Target, an MBL fold metallo-hydrolase from Chloroflexota: MLREFQSRVVDRARITALPAYSTSSAVHARENGGLGFLISVNLFDVLYVGDTEVTPEMQRVSPDIAILPIDGNGTMSVEVAAQYVVETRPRYVIPCNWGAGGITAADVDRFKTLVGDRAIVHVPPQPK

Starting binder: SYEDEIEKALEKKEEEKKELEEEMKILKKILDDLKDAYKKFKEEPDKKDPDQKSFIKSLKEIIIILEKMRKLVKREYDDVEYEIKKLESML

All structures and binding effects described here are predicted by computation, and none has been measured in the laboratory.

## Design 1

Mutating serine 54 to leucine, in the binder's second helix, leaves predicted affinity essentially unchanged. Neither side chain makes a lasting contact with the target, so the added hydrophobic surface has no apparent partner. The starting binder remains the parent, the best design so far and the basis for the next mutations.

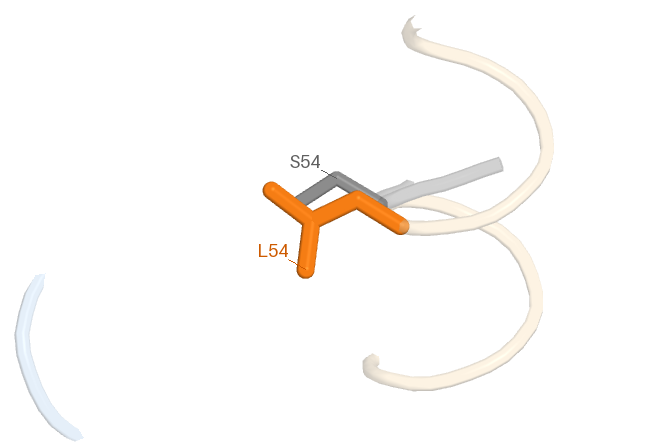
Serine 54 to leucine, with no target residue near enough to draw; close-ups show old side chains in gray, new ones in orange and target residues in blue. These views use one predicted model apiece and draw its polar contacts as dashes; the text goes by what most predictions agree on, which may be fewer bonds.

## Design 2

With lysine 29 to leucine and phenylalanine 41 to valine, both in the first helix, predicted affinity is lower. In the parent, Lys29 grazes target Tyr48 and Phe41 rests against target Tyr92. The mutant cannot be placed reliably on the target, so its contacts are unknown and neither mutation can be singled out. Both are discarded.

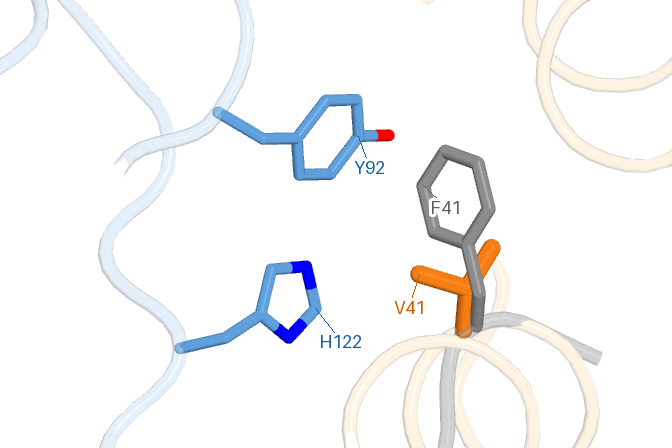
Phenylalanine 41 to valine, with target Tyr92 and His122.

## Design 3

Serine 58 to leucine, glutamate 61 to phenylalanine and methionine 69 to isoleucine, all in the second helix, lower predicted affinity. In the parent, Ser58 meets target Phe44, Glu61 lies at the edge of target Arg12 and Val41, and Met69 covers target Val10 and Ile15. No dependable binding arrangement emerges to explain the loss, and the parent is kept.

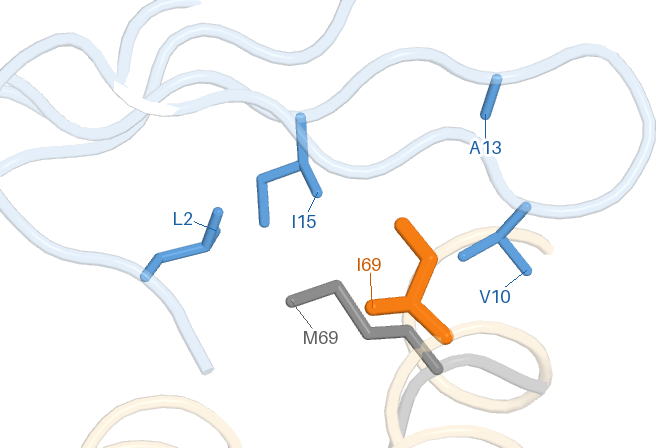
Methionine 69 to isoleucine, with target Leu2, Val10, Ala13 and Ile15.

## Design 4

The binder carrying isoleucine 30 to leucine, aspartate 36 to isoleucine and phenylalanine 55 to glutamine has lower predicted affinity. Originally, Ile30 contacts target Phe37 and Tyr48, Asp36 hydrogen-bonds to target His122, and Phe55 lies against target Phe44, Ile65 and Tyr92. Placing a polar amide on that last, largely hydrophobic patch could be costly, but the mutant's position is too uncertain to confirm this. The mutations are dropped.

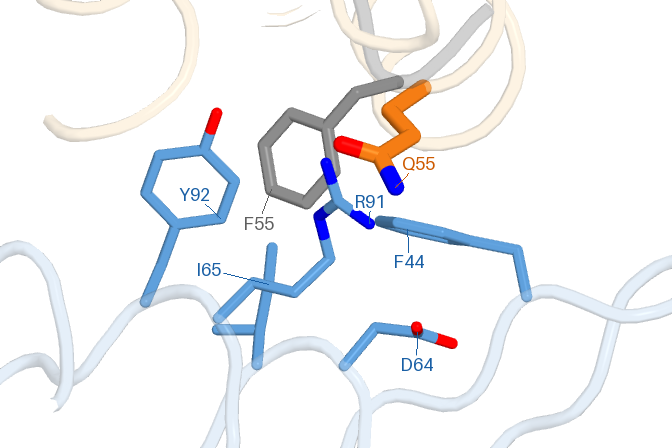
Phenylalanine 55 to glutamine, with target Phe44, Asp64, Ile65, Arg91 and Tyr92.

## Design 5

Combining serine 54 to leucine, serine 58 to methionine and methionine 69 to phenylalanine gives higher predicted affinity. Met58 reaches target Val41 as well as Phe44, which the serine already touched. Phe69 keeps the contacts with target Val10 and Ile15 and extends to Leu2 and Arg8. Nearby, binder Glu23 and Glu76 gain contacts with target Leu2 and Met1, respectively.

Leu54 still has no partner and made no difference alone. The gain therefore probably comes from fuller coverage of the target's hydrophobic strands by Met58, Phe69 or both. This design becomes the parent, with all three mutations.

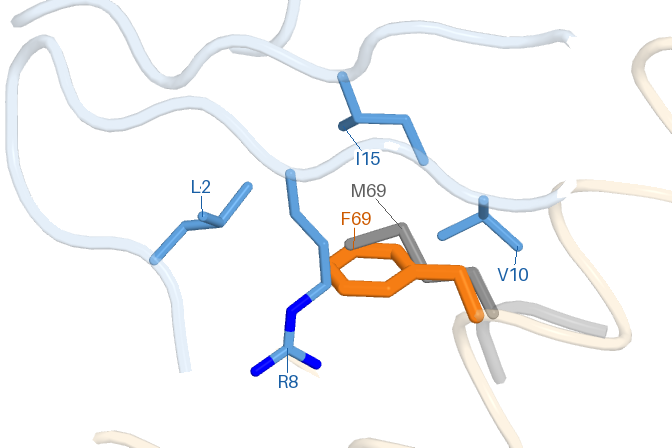
Methionine 69 to phenylalanine, with target Leu2, Arg8, Val10 and Ile15.

## Design 6

Glutamate 19 to serine, leucine 59 to phenylalanine and leucine 72 to isoleucine together reduce predicted affinity. Ser19, in the first helix, still touches target Met1 but gives up the salt bridge to Arg3, and binder Glu76 loses its packing against target Met1. Phe59 gains firmer contact with target Ile65 and Tyr92, as does Ile72 with target Val10. A looser hold on the target's N-terminus may outweigh these additions, and the parent stays.

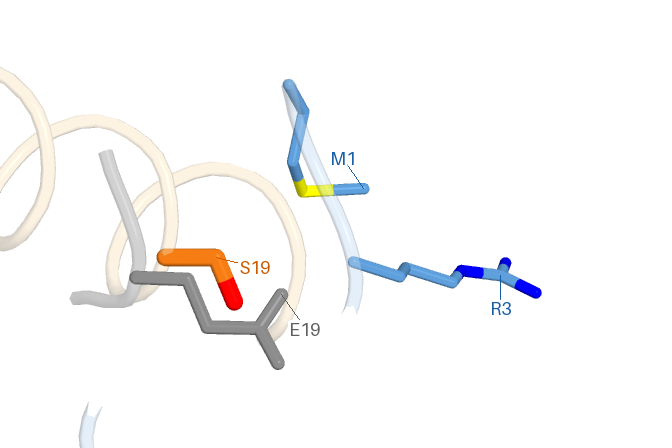
Glutamate 19 to serine, with target Met1 and Arg3.

## Design 7

After glutamate 61 to tryptophan and phenylalanine 69 to tyrosine, predicted affinity is lower. Trp61 trades a salt bridge with target Arg12 for contact with Val41. Tyr69 touches the same residues as the phenylalanine but brings a hydroxyl into mostly nonpolar surroundings. Either change could be responsible, as could the contacts that other binder residues lose with target Met1, Leu2 and Asp11. Neither mutation is retained.

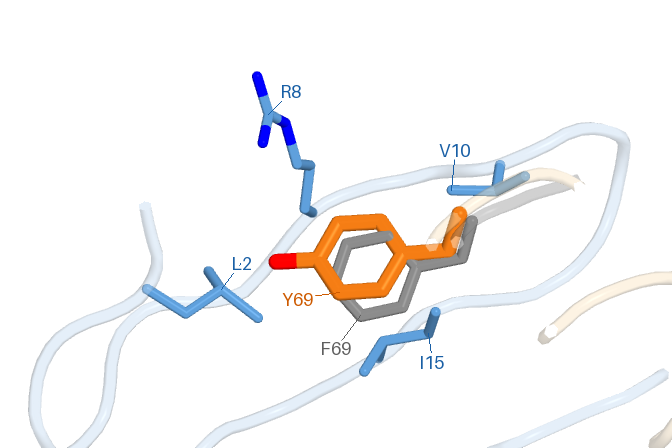
Phenylalanine 69 to tyrosine, with target Leu2, Arg8, Val10 and Ile15.

## Design 8

The single mutation glutamate 22 to leucine, in the first helix, raises predicted affinity. The glutamate has no persistent partner, whereas the leucine brushes the target loop at Gly33 and Gly34. Glycines leave backbone exposed, which an uncharged side chain may approach more easily than a carboxylate. Leucine also favors helix formation. The contact is faint, however, and explains the gain only in part. Elsewhere, binder Asp36 picks up target Pro124 and binder Phe69 loses target Arg8. Leu22 is carried forward in the new parent.

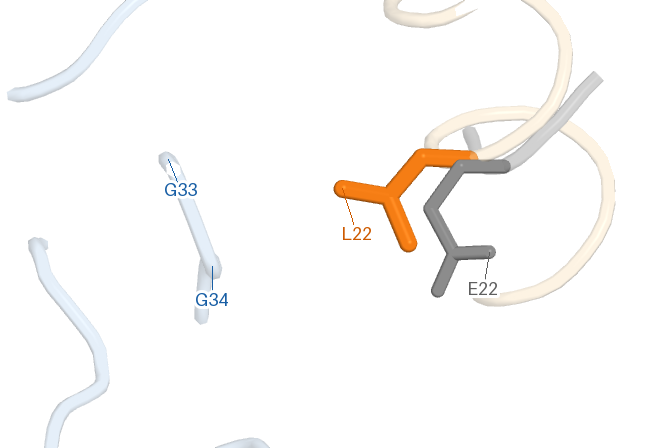
Glutamate 22 to leucine, with target Gly33 and Gly34.

## Design 9

Introducing alanine 37 to glutamate and glutamine 52 to aspartate results in lower predicted affinity. Ala37, in the first helix, sits against target His122, and the glutamate adds a hydrogen bond to it. However, binder Asp36 loses its own hydrogen bond to that histidine and binder Lys40 no longer touches it. Asp52, like the glutamine, is marginal to the interface. The larger side chain at 37 may displace its neighbors' interactions, and the parent is unchanged.

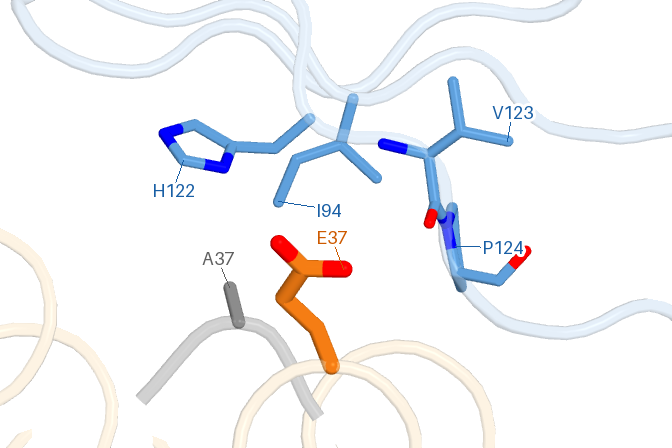
Alanine 37 to glutamate, with target Ile94, His122, Val123 and Pro124.

## Design 10

With lysine 40 to arginine and leucine 66 to tyrosine, predicted affinity is much lower. The binder shifts on the target. Arg40 lies against target Pro125 and Pro127 instead of His122, while Tyr66 adds target Phe37 to the leucine's contact with Ile39. Binder Ile26 loses target Phe37 and Tyr48, and the hydrogen bond from binder Asp36 to target His122 disappears. One possibility is that the bulky tyrosine crowds the first helix off its hydrophobic footing. Both mutations are set aside.

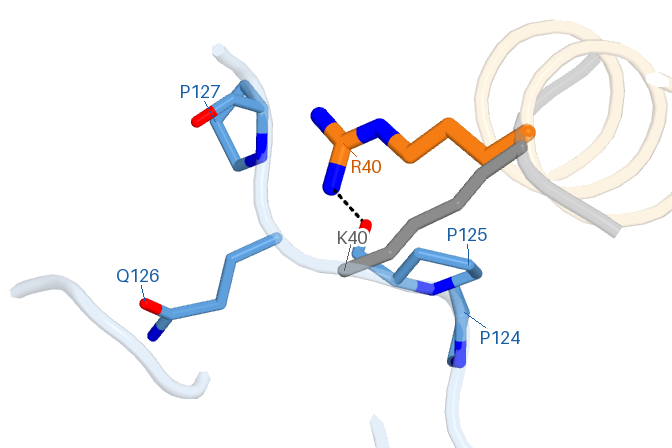
Lysine 40 to arginine, with the old binder overlaid on the new pose and target Pro124, Pro125, Gln126 and Pro127 drawn.

## Design 11

Glutamate 16 to arginine, glutamate 61 to arginine and isoleucine 65 to threonine lower predicted affinity sharply. Arg16 loses the glutamate's contact with target Met1. Arg61 puts a positive charge beside target Arg12, where the parent has a salt bridge, and probably repels it. The smaller, more polar Thr65 keeps target Val10 and Ala13 but no longer reaches Asp11. The first helix also loses contacts with target Leu2, Leu35 and Phe37. The blame cannot be apportioned, and the parent stands.

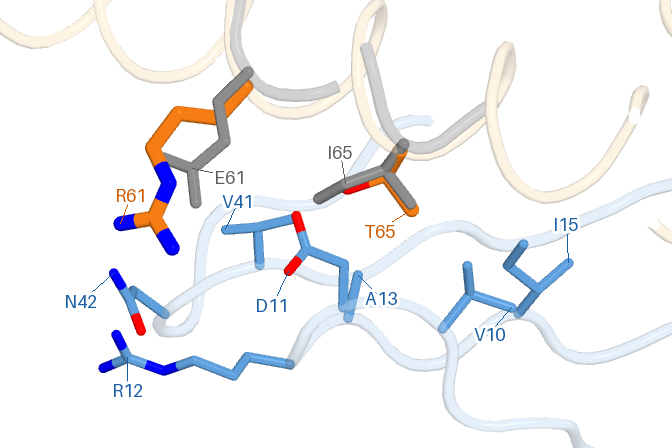
Isoleucine 65 to threonine and glutamate 61 to arginine, with target Val10, Asp11, Arg12, Ala13, Ile15, Val41 and Asn42.

## Design 12

A design with phenylalanine 55 to methionine, methionine 58 to phenylalanine and isoleucine 65 to methionine has far lower predicted affinity. Met55 leaves target Phe44, Ile65 and Tyr92 for Ile94 and His122. Phe58 keeps target Phe44 but loses Val41, and Met65 loses target Val10. The salt bridge between binder Asp49 and target Arg91 also breaks. All three replacements in the second helix are hydrophobic, which suggests that shape matters here as well as nonpolar character. None is kept.

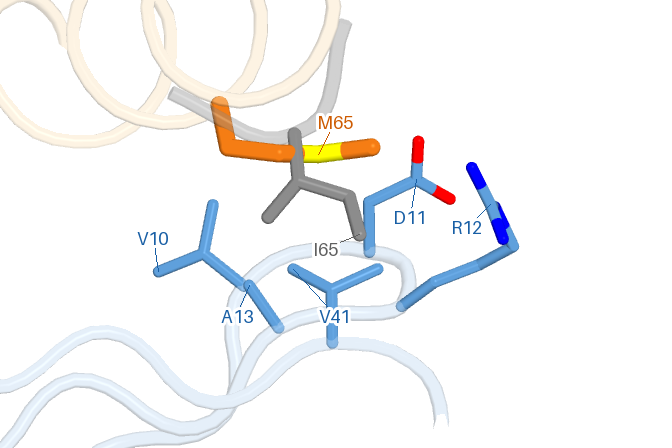
Isoleucine 65 to methionine, with target Val10, Asp11, Arg12, Ala13 and Val41.

## Design 13

For glutamate 16 to glycine, alanine 37 to threonine and glutamate 61 to aspartate, predicted affinity is much lower. Gly16 gives up target Met1, Thr37 touches target Ile94 in addition to His122, and Asp61 preserves the salt bridge to target Arg12. Binder Asp36 loses target Pro124, as it did with glutamate at 37. These modest changes hardly account for so large a drop. All three new residues favor helices less than those they replace, which may contribute. The parent is retained.

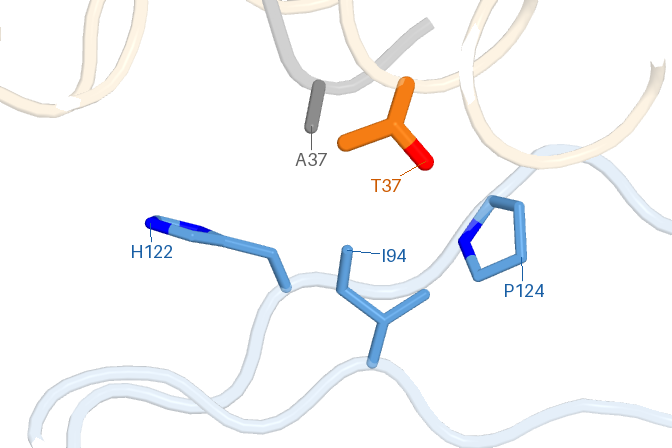
Alanine 37 to threonine, with target Ile94, His122 and Pro124.

## Design 14

Phenylalanine 41 to alanine and isoleucine 62 to threonine together yield higher predicted affinity. Ala41 gives up the ring's contacts with target Tyr92 and His122. Thr62, in the second helix, keeps target Ile39 and Val46 but loses Val41 and Phe44.

Along the first helix, Leu22 settles against target Gly33, Glu23 reaches target Phe37, and Lys29 hydrogen-bonds to target Tyr48, although other contacts with target Met1, Tyr48 and His122 are lost. Removing bulk may let the helices seat differently, but the contacts offer no clear explanation. Both mutations pass into the new parent.

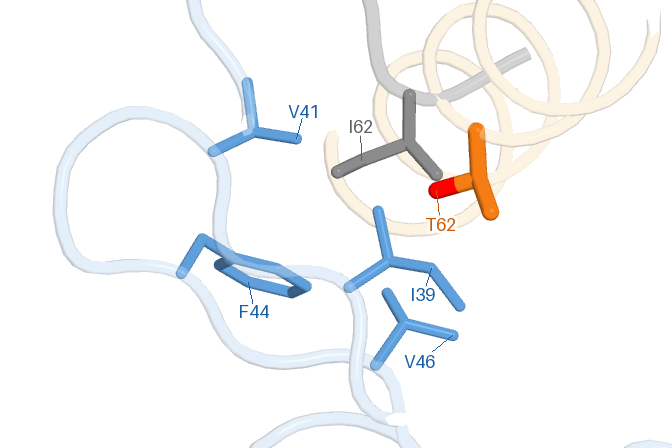
Isoleucine 62 to threonine, with target Ile39, Val41, Phe44 and Val46.

## Design 15

With glutamate 19 to phenylalanine, isoleucine 30 to methionine and lysine 40 to serine, all in the first helix, predicted affinity is higher. Phe19 spreads across target Met1, Leu2, Arg3 and Leu35, while binder Glu15 takes over the salt bridge to target Arg3. Serine at 19, in design 6, gave up that bridge without any such compensation.

Met30 retains the contacts with target Phe37 and Tyr48. Ser40 replaces the lysine's hydrogen bond to the backbone of target Val123 with one to His122, and binder Ala37 gains a backbone hydrogen bond to the same histidine. Better packing and hydrogen bonding may both contribute, and this design becomes the parent.

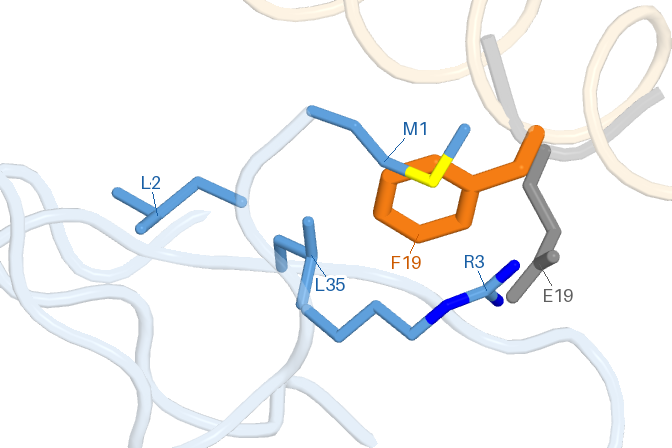
Glutamate 19 to phenylalanine, with target Met1, Leu2, Arg3 and Leu35.

## Design 16

Changing aspartate 51 to tyrosine, in the loop between the binder's helices, has little effect on predicted affinity. The salt bridge to target Arg91 is lost, but the backbone hydrogen bond to target Tyr92 persists. The charge seems dispensable, perhaps because binder Asp49 also pairs with that arginine. The parent keeps Asp51.

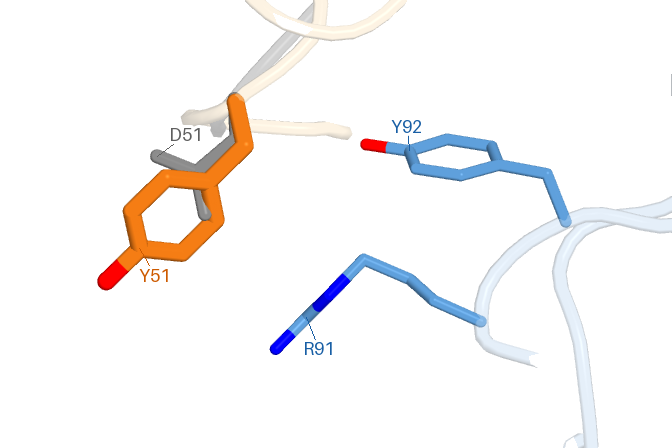
Aspartate 51 to tyrosine, with target Arg91 and Tyr92.

## Design 17

Aspartate 49 to asparagine, phenylalanine 55 to leucine and lysine 68 to arginine leave predicted affinity about level. Asn49 loses the aspartate's contacts with target Arg91, Tyr92 and Ile120. Leu55 still covers target Ile65, Tyr92 and His122, though not Ile94. Arg68 maintains the salt bridge to target Asp11 and adds contact with Val10. The changes may be individually small or may cancel, and none is adopted.

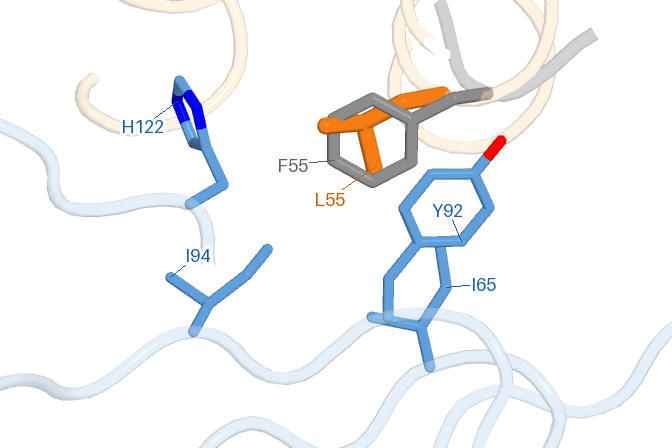
Phenylalanine 55 to leucine, with target Ile65, Tyr92, Ile94 and His122.

## Design 18

With phenylalanine 55 to tyrosine and lysine 68 to histidine, predicted affinity is similar to the parent's. Tyr55 gains a hydrogen bond to target His122 but loses Ile94, and binder Ala37 and Asp51 lose their backbone hydrogen bonds to the target. His68 exchanges the salt bridge with target Asp11 for a hydrogen bond and also touches Val10. Gains and losses appear to balance, so the parent remains.

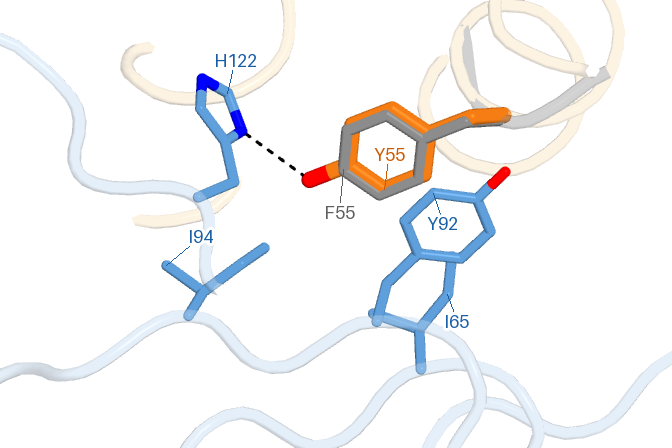
Phenylalanine 55 to tyrosine, with target Ile65, Tyr92, Ile94 and His122.

## Final design and target preferences

Design 15 is the best overall, with a confidently modelled interface and much higher predicted affinity than the starting binder. It accumulates the mutations of designs 5, 8, 14 and 15.

Final binder: SYEDEIEKALEKKEEEKKFLELEMKILKKMLDDLKDAYKSAKEEPDKKDPDQKLFIKMLKETIIILEKFRKLVKREYDDVEYEIKKLESML

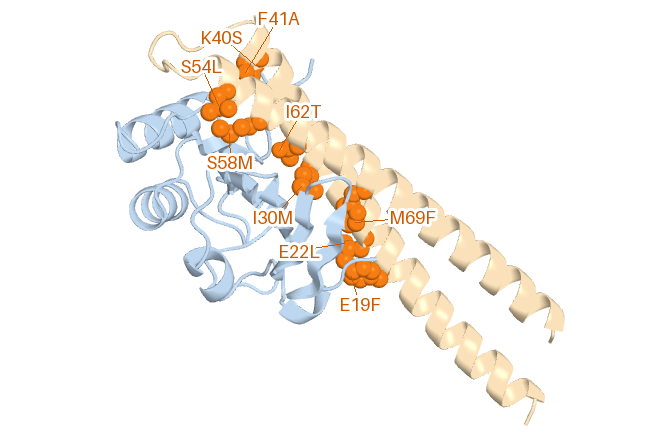
The final complex, with the target in pale blue, the binder in pale orange and side chains that differ from the start as orange spheres.

The predictions favor two helices that cover the target's hydrophobic strands with well-fitted nonpolar side chains. Near the target's N-terminus, they favor phenylalanine at binder positions 19 and 69, against target Leu2 and its neighbors. Leucine at 22, beside target Gly33, is the only gain traced to a single mutation. Binder Ile26 and Met30 cover target Phe37, Met58 covers target Phe44, and binder Ile65 lies against target Val10 and Ala13. Position 55 accepts phenylalanine, leucine or tyrosine against target Ile65 and Tyr92.

Bulk is not favored everywhere. The best design has alanine at 37 and serine at 40 beside target His122, with alanine at 41 and threonine at 62. Around the edge, acidic binder residues pair with target Arg3, Arg8 and Arg91, and binder Lys68 pairs with target Asp11, although the charges tested at 49, 51 and 68 appear replaceable.

Changes to avoid, judging only from designs with several mutations, include enlarging binder Ala37, replacing binder Ile65 or Glu61, putting glutamine or methionine at 55 or tyrosine at 66, and placing a positive charge next to target Arg12.